Biochemist: The target is a transporter substrate-binding domain-containing protein from the Telluria group: MQLVTASLPPFSFEEDGVPRGIAVDLVKEAFGRLKVPISITFLPMTRAQTMMASGAADGVFPLAYKEERLSYVSYPREKLVEDAISFFVRQDSDIRYDGDITRLAQYTFGVERGAVYGPNFTQALLSGQIKRTDEAATQAQNVAKLVGRRFDIAVGPRLVMQYSAEVSGHGNAVKELKPAVDLGLVAFLGFSRLKGHSNLIVRYDKVMQEMRKDGTYDRILRNYTRR

The starting binder is a nanobody: EVQLVESGGGVVQPGGSLRLSCAASGFPFEYAILYWYRQAAGIERELIASINLGGFTKYVDSVKGRFTISRDNSENTMYLQMNSLRAEDTGLYYCAARLDLGWFKPDIDYWGQGTLVTVSS

Here is the predicted structure of the unmutated complex.
Amino acid sequence: MQLVTASLPPFSFEEDGVPRGIAVDLVKEAFGRLKVPISITFLPMTRAQTMMASGAADGVFPLAYKEERLSYVSYPREKLVEDAISFFVRQDSDIRYDGDITRLAQYTFGVERGAVYGPNFTQALLSGQIKRTDEAATQAQNVAKLVGRRFDIAVGPRLVMQYSAEVSGHGNAVKELKPAVDLGLVAFLGFSRLKGHSNLIVRYDKVMQEMRKDGTYDRILRNYTRR
Amino acid sequence: EVQLVESGGGVVQPGGSLRLSCAASGFPFEYAILYWYRQAAGIERELIASINLGGFTKYVDSVKGRFTISRDNSENTMYLQMNSLRAEDTGLYYCAARLDLGWFKPDIDYWGQGTLVTVSS
């Protein structure tokens, strides 16, 4: 099966030309158990979806649910990956957060340009509860600005932010504030509707359930996350 | 520079036909979901037809069977064939395009400026 993904570390990325990441390793394990050969190609998500819609690709990941995609995508029942949106601060910060964003209204929030956040943070921006943001080109730059005291709070997807901090050498310089701002940001392996994958999707869902029950899912996740 | 330019609007009698065109440039047209919107006087803009990356179409009930959306990726052009036109089809017709950049990335929306369709006797 020809599968296509986009670069989104730690979920999917290339390491010395080899596909790696949480989503990549989960897909490889699942299709290994299914005994179905796969190839994984990295492309921009716009091109990946066009290939799936034409039948040139069998699947695309990680793919969030969108109703407009149902004409060319078959979604499995089982999610592939999930992330949260969280606030991050310097390790030495004394900022307290209990889930009420309005208590942080005095701060400037570091954000990645063009990123989409969950409904809670988005609503806080639109309502004026958050008054100031400072944009970075990448999450690695966002982390570097936080460490460099350009602002006191950065916002991003939990796993993406943790990975960005680790690979930039700032893994011990930042910490996540609890609770998360938004939970349940899920994505799937989307299957091409044109290629008649209905039986394979049922088998895939069963394999994903087995991987969750036998601890394999959590093991793969732990390979890309700090404790 | 991104451009979406509508053409083909005009005045037509009830029961008549028009074909609208939307010429696109400055973005990868073949990767976009394409839309026609309509705005009658005093009413909010409404989605009336869409065509996705695989050529699947959707229509609102008021235009089903009368309007046909199509796309020509080799010409970077979308069309709306409007048949059996009614007075209530009068309005400003907009083309739009959406690029889906993936998980945690916003969709990018592009808009045309509109072409006027008047259905009157």

Numbering runs sequentially along each chain, not by an antibody scheme. Where do the two meet?

Structural biologist: The binder's CDR1 and CDR2 lie against target helices, around T46 to T50 and at S71 and Y72. CDR3 reaches a largely nonpolar patch including the target's L8, F11, P62 and L185, and passes its charged K66, E68 and R69. All structures and binding changes here are computed, with no measurement to confirm them.

Biochemist: What does P106E do in CDR3?

Structural biologist: Predicted binding is improved, and this variant becomes the parent sequence. Glutamate keeps proline's contacts with the target's G114 and V116 and adds a backbone-to-backbone hydrogen bond with G114. Proline has no amide hydrogen and restricts the chain, so the gain may come from the backbone rather than the charge.

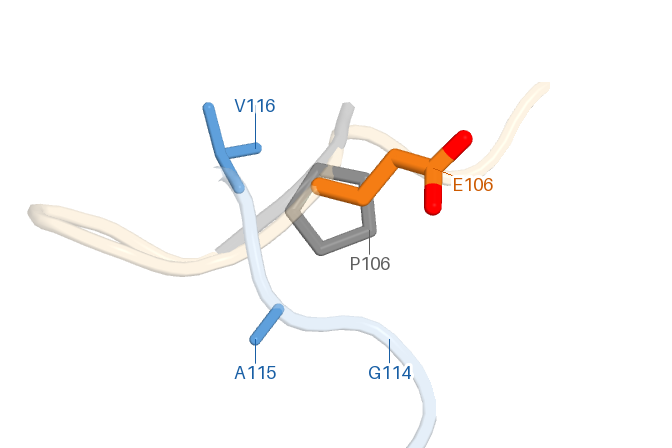
P106E beside target G114, A115 and V116, with the old side chain gray, the new one orange and target residues blue. Dashes in these pictures mark polar contacts in a single prediction; the text counts only contacts that most of the models share.

Biochemist: And L53F, in CDR2?

Structural biologist: It is expected to help, and is carried forward. Leucine touches the target's Q49 and Y72, while phenylalanine also reaches T50 and A53, plausibly covering this helical surface more fully.

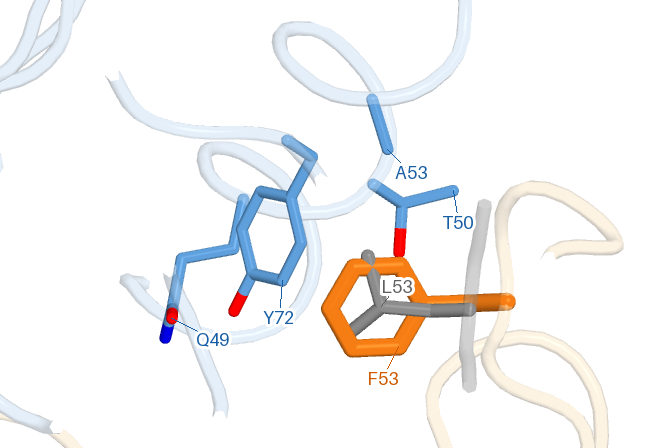
L53F with target Q49, T50, A53 and Y72.

Biochemist: What about Y31D in CDR1?

Structural biologist: That is computed to be strongly unfavorable, so tyrosine stays. Its ring rests against the target's T46, R47 and T50. Aspartate forms a salt bridge with R47 and a hydrogen bond with T50, but leaves T46. Contacts shift elsewhere too: the binder gains interactions with target E68, while its N52 loses target S71 and its D100 loses bonds to Q49 and K66. The new polar pairings apparently cannot repay these losses.

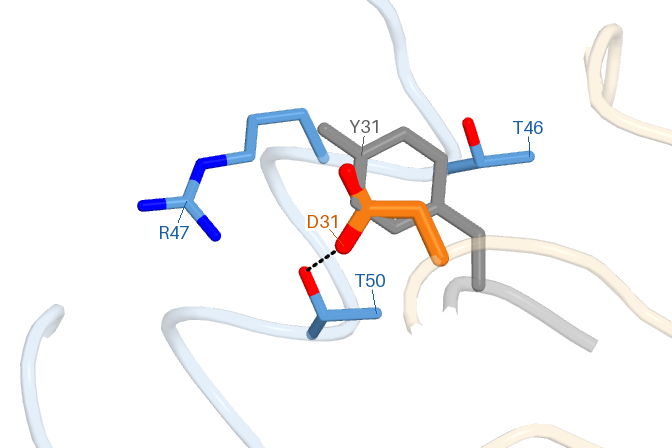
Y31D with target T46, R47 and T50.

Biochemist: And Y31F at the same position?

Structural biologist: Predicted binding is essentially unchanged, and the parent sequence keeps tyrosine. Phenylalanine meets the same target residues, suggesting that the ring matters and the hydroxyl adds little.

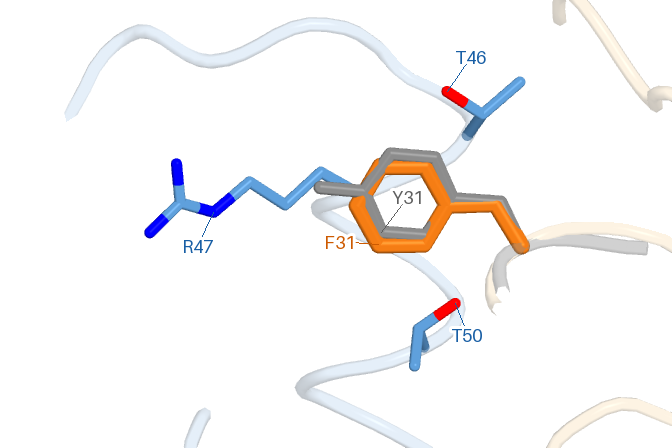
Y31F beside target T46, R47 and T50.

Biochemist: How does R98Y fare in CDR3?

Structural biologist: By the model, this variant is far less likely to bind, and it is set aside. Although the binder's R98 pairs with target E68 in the starting design, it has no stable partner in the current parent sequence, and tyrosine only grazes target K66. These contacts don't explain the loss.

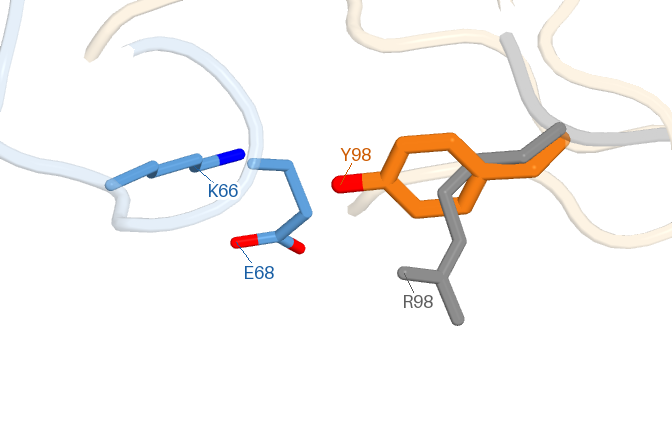
R98Y near target K66 and E68.

Biochemist: What happens with W103M, further along CDR3?

Structural biologist: Predicted binding is sharply reduced, so tryptophan remains. It nestles among the target's L8, F11 and P62 and the strand segments V81 to D83 and L185 to A187. Methionine retains only L8, P62, L185 and A187. Even with the binder's F104 picking up target F11 and V160, the slimmer side chain probably leaves this pocket underfilled.

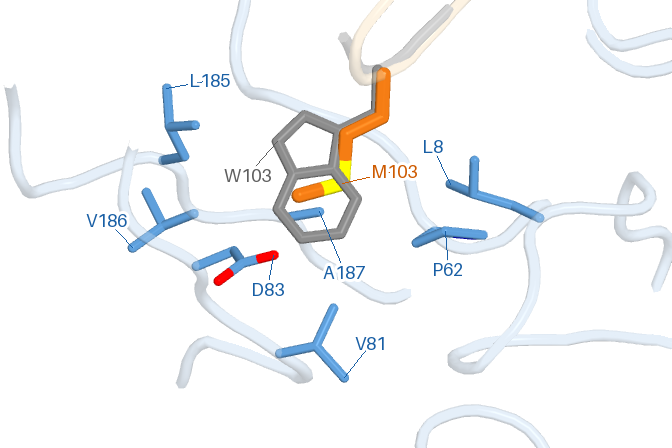
W103M among target residues including L8, P62, L185 and A187.

Biochemist: What about G54R in CDR2?

Structural biologist: It is expected to hurt considerably and is not kept. Glycine just brushes the target's A53, whereas arginine hydrogen-bonds to that backbone and lies against A53 and L194. Added contacts don't account for a loss; perhaps the loop needs glycine's flexibility or small size.

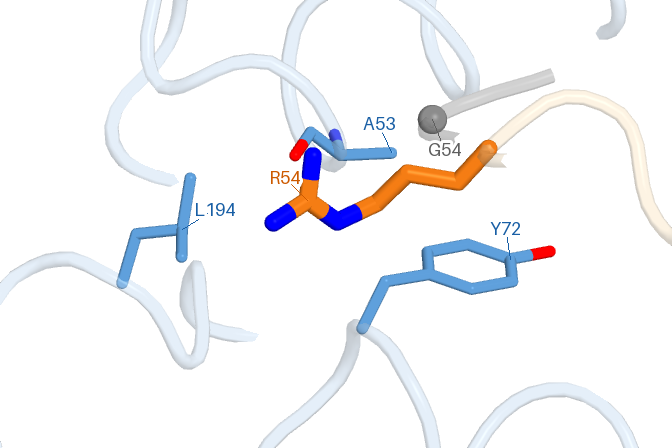
G54R with target A53, Y72 and L194.

Biochemist: And W103Y?

Structural biologist: This substitution is expected to reduce affinity greatly, so it is dropped. Tyrosine hydrogen-bonds to the backbone of target L185 but gives up tryptophan's contacts with E82, D83 and V186. A single aromatic ring seems too small to span the pocket.

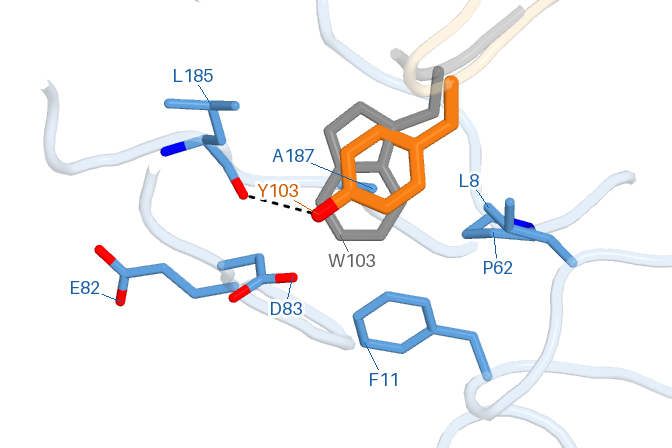
W103Y among target residues including F11, E82, D83 and L185.

Biochemist: Back in CDR2, what does F53I do?

Structural biologist: It is computed to be about neutral, and phenylalanine stays. Isoleucine holds the target's Q49, A53 and Y72 but not T50, while the binder's N52 gains contact with Y72. Aromaticity therefore looks dispensable here. Both residues reach A53, which leucine does not, and that may be the useful difference.

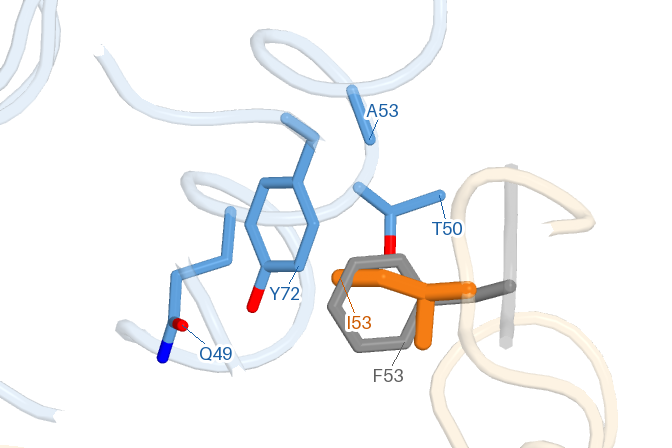
F53I with target Q49, T50, A53 and Y72.

Biochemist: How about W103R?

Structural biologist: Predicted binding is greatly reduced, and the parent sequence stands. Arginine cannot be placed reliably, so its contacts are uncertain. Replacing tryptophan's broad ring system with a charged chain in mostly nonpolar surroundings is presumably costly.

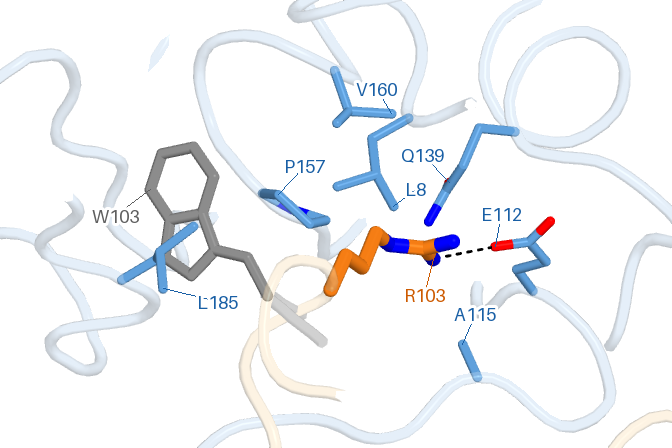
W103R with target residues including L8, E112, P157 and L185.

Biochemist: What does the neighboring substitution G102A do?

Structural biologist: It is computed to be unfavorable, so glycine is retained. Glycine lightly touches the target's M45 and R69. Alanine settles against M45, and the binder's L101 backbone gains a hydrogen bond to R69. That leaves the decline unexplained, though a methyl group could strain the loop.

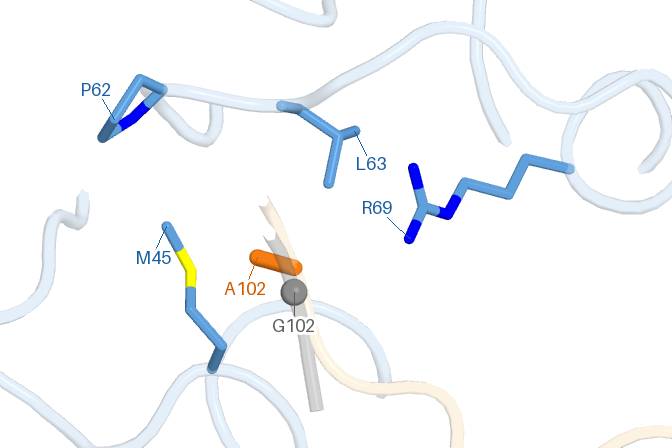
G102A near target M45, P62, L63 and R69.

Biochemist: And D100W, also in CDR3?

Structural biologist: The model makes this variant much less likely to bind, and aspartate stays. Aspartate forms salt bridges with the target's K66 and R69. Tryptophan preserves the backbone hydrogen bond to target Q49 and leans on Q49, K66, E68 and R69, while the binder's W103 gains a hydrogen bond to target V186. The salt bridges vanish, however, suggesting that charge matters more than bulk here.

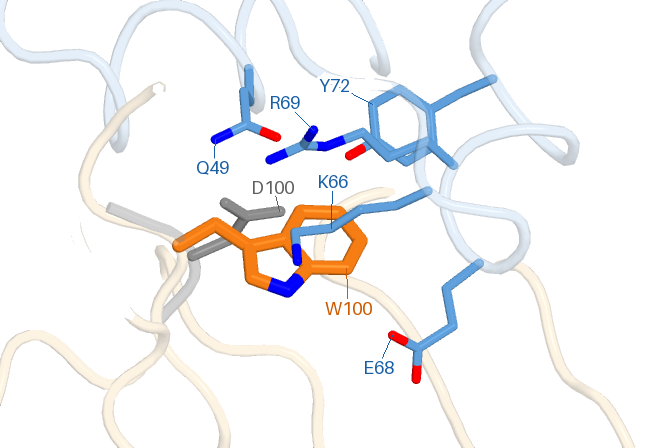
D100W with target Q49, K66, E68, R69 and Y72.

Biochemist: What about R98H?

Structural biologist: It is expected to hurt badly and is not adopted. Neither arginine nor histidine holds a persistent target contact, so the interface offers no explanation. Since tyrosine also fares poorly, arginine may support CDR3's shape or contribute longer-range electrostatics.

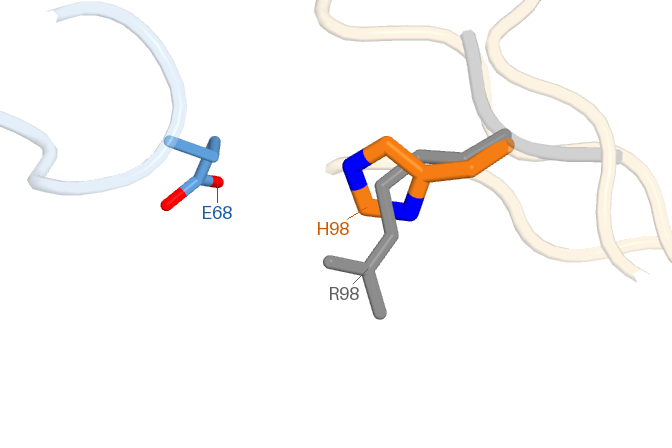
R98H near target E68.

Biochemist: How does F104L fare in CDR3?

Structural biologist: It is expected to enhance affinity, and joins the parent sequence. Leucine keeps the backbone hydrogen bond with target V116 and the contacts with P157 and L185, while trading acidic D83 for nonpolar L8. Elsewhere, binder L99 meets target T46, D100 adds a hydrogen bond to target Q49, and G102 bonds backbone-to-backbone with target A64. The smaller side chain may let the whole loop seat more closely.

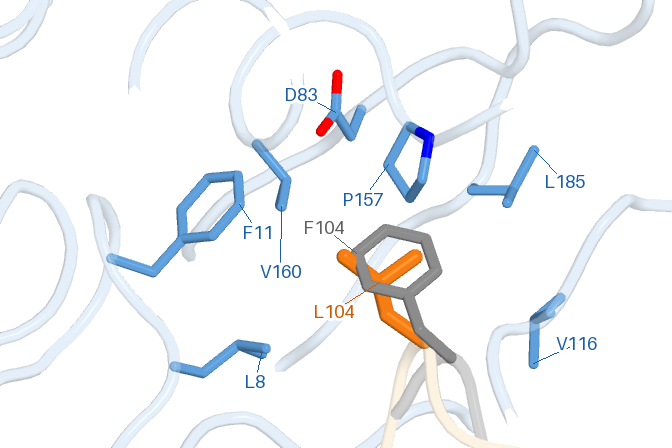
F104L among target residues including L8, D83, V116, P157 and L185.

Biochemist: Which variant ranks highest overall?

Structural biologist: The one combining L53F, F104L and P106E. Its predicted binding is much improved over the start, and its interface is modelled with confidence. Its sequence is: EVQLVESGGGVVQPGGSLRLSCAASGFPFEYAILYWYRQAAGIERELIASINFGGFTKYVDSVKGRFTISRDNSENTMYLQMNSLRAEDTGLYYCAARLDLGWLKEDIDYWGQGTLVTVSS

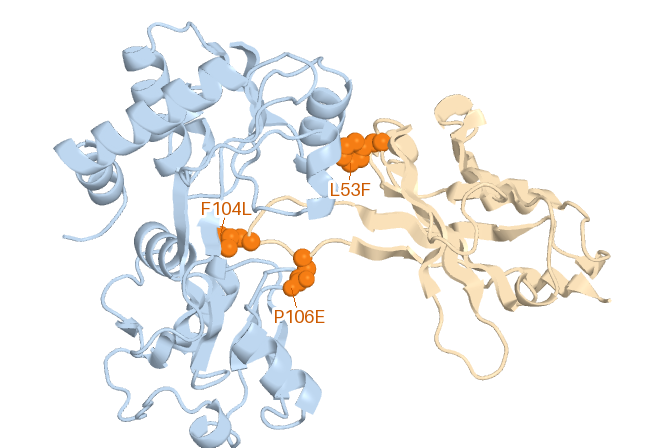
The final complex, with the target pale blue, the binder pale orange and side chains that differ from the start as orange spheres.

Biochemist: So what does this target want from a binder?

Structural biologist: The predictions favor an interface centered on the binder's CDR3: tryptophan at 103 filling the pocket, leucine beside it at 104, aspartate at 100 facing the target's K66 and R69, and glutamate at 106 with its backbone bonded to target G114. Against the helices, they favor an aromatic ring at binder position 31 and phenylalanine or isoleucine at 53.

They also favor keeping the binder's R98, G54 and G102, despite their sparse side-chain contacts. They disfavor shrinking or charging position 103, enlarging those glycines, exchanging the ring at 31 for aspartate, and trading the charge at 100 for bulk.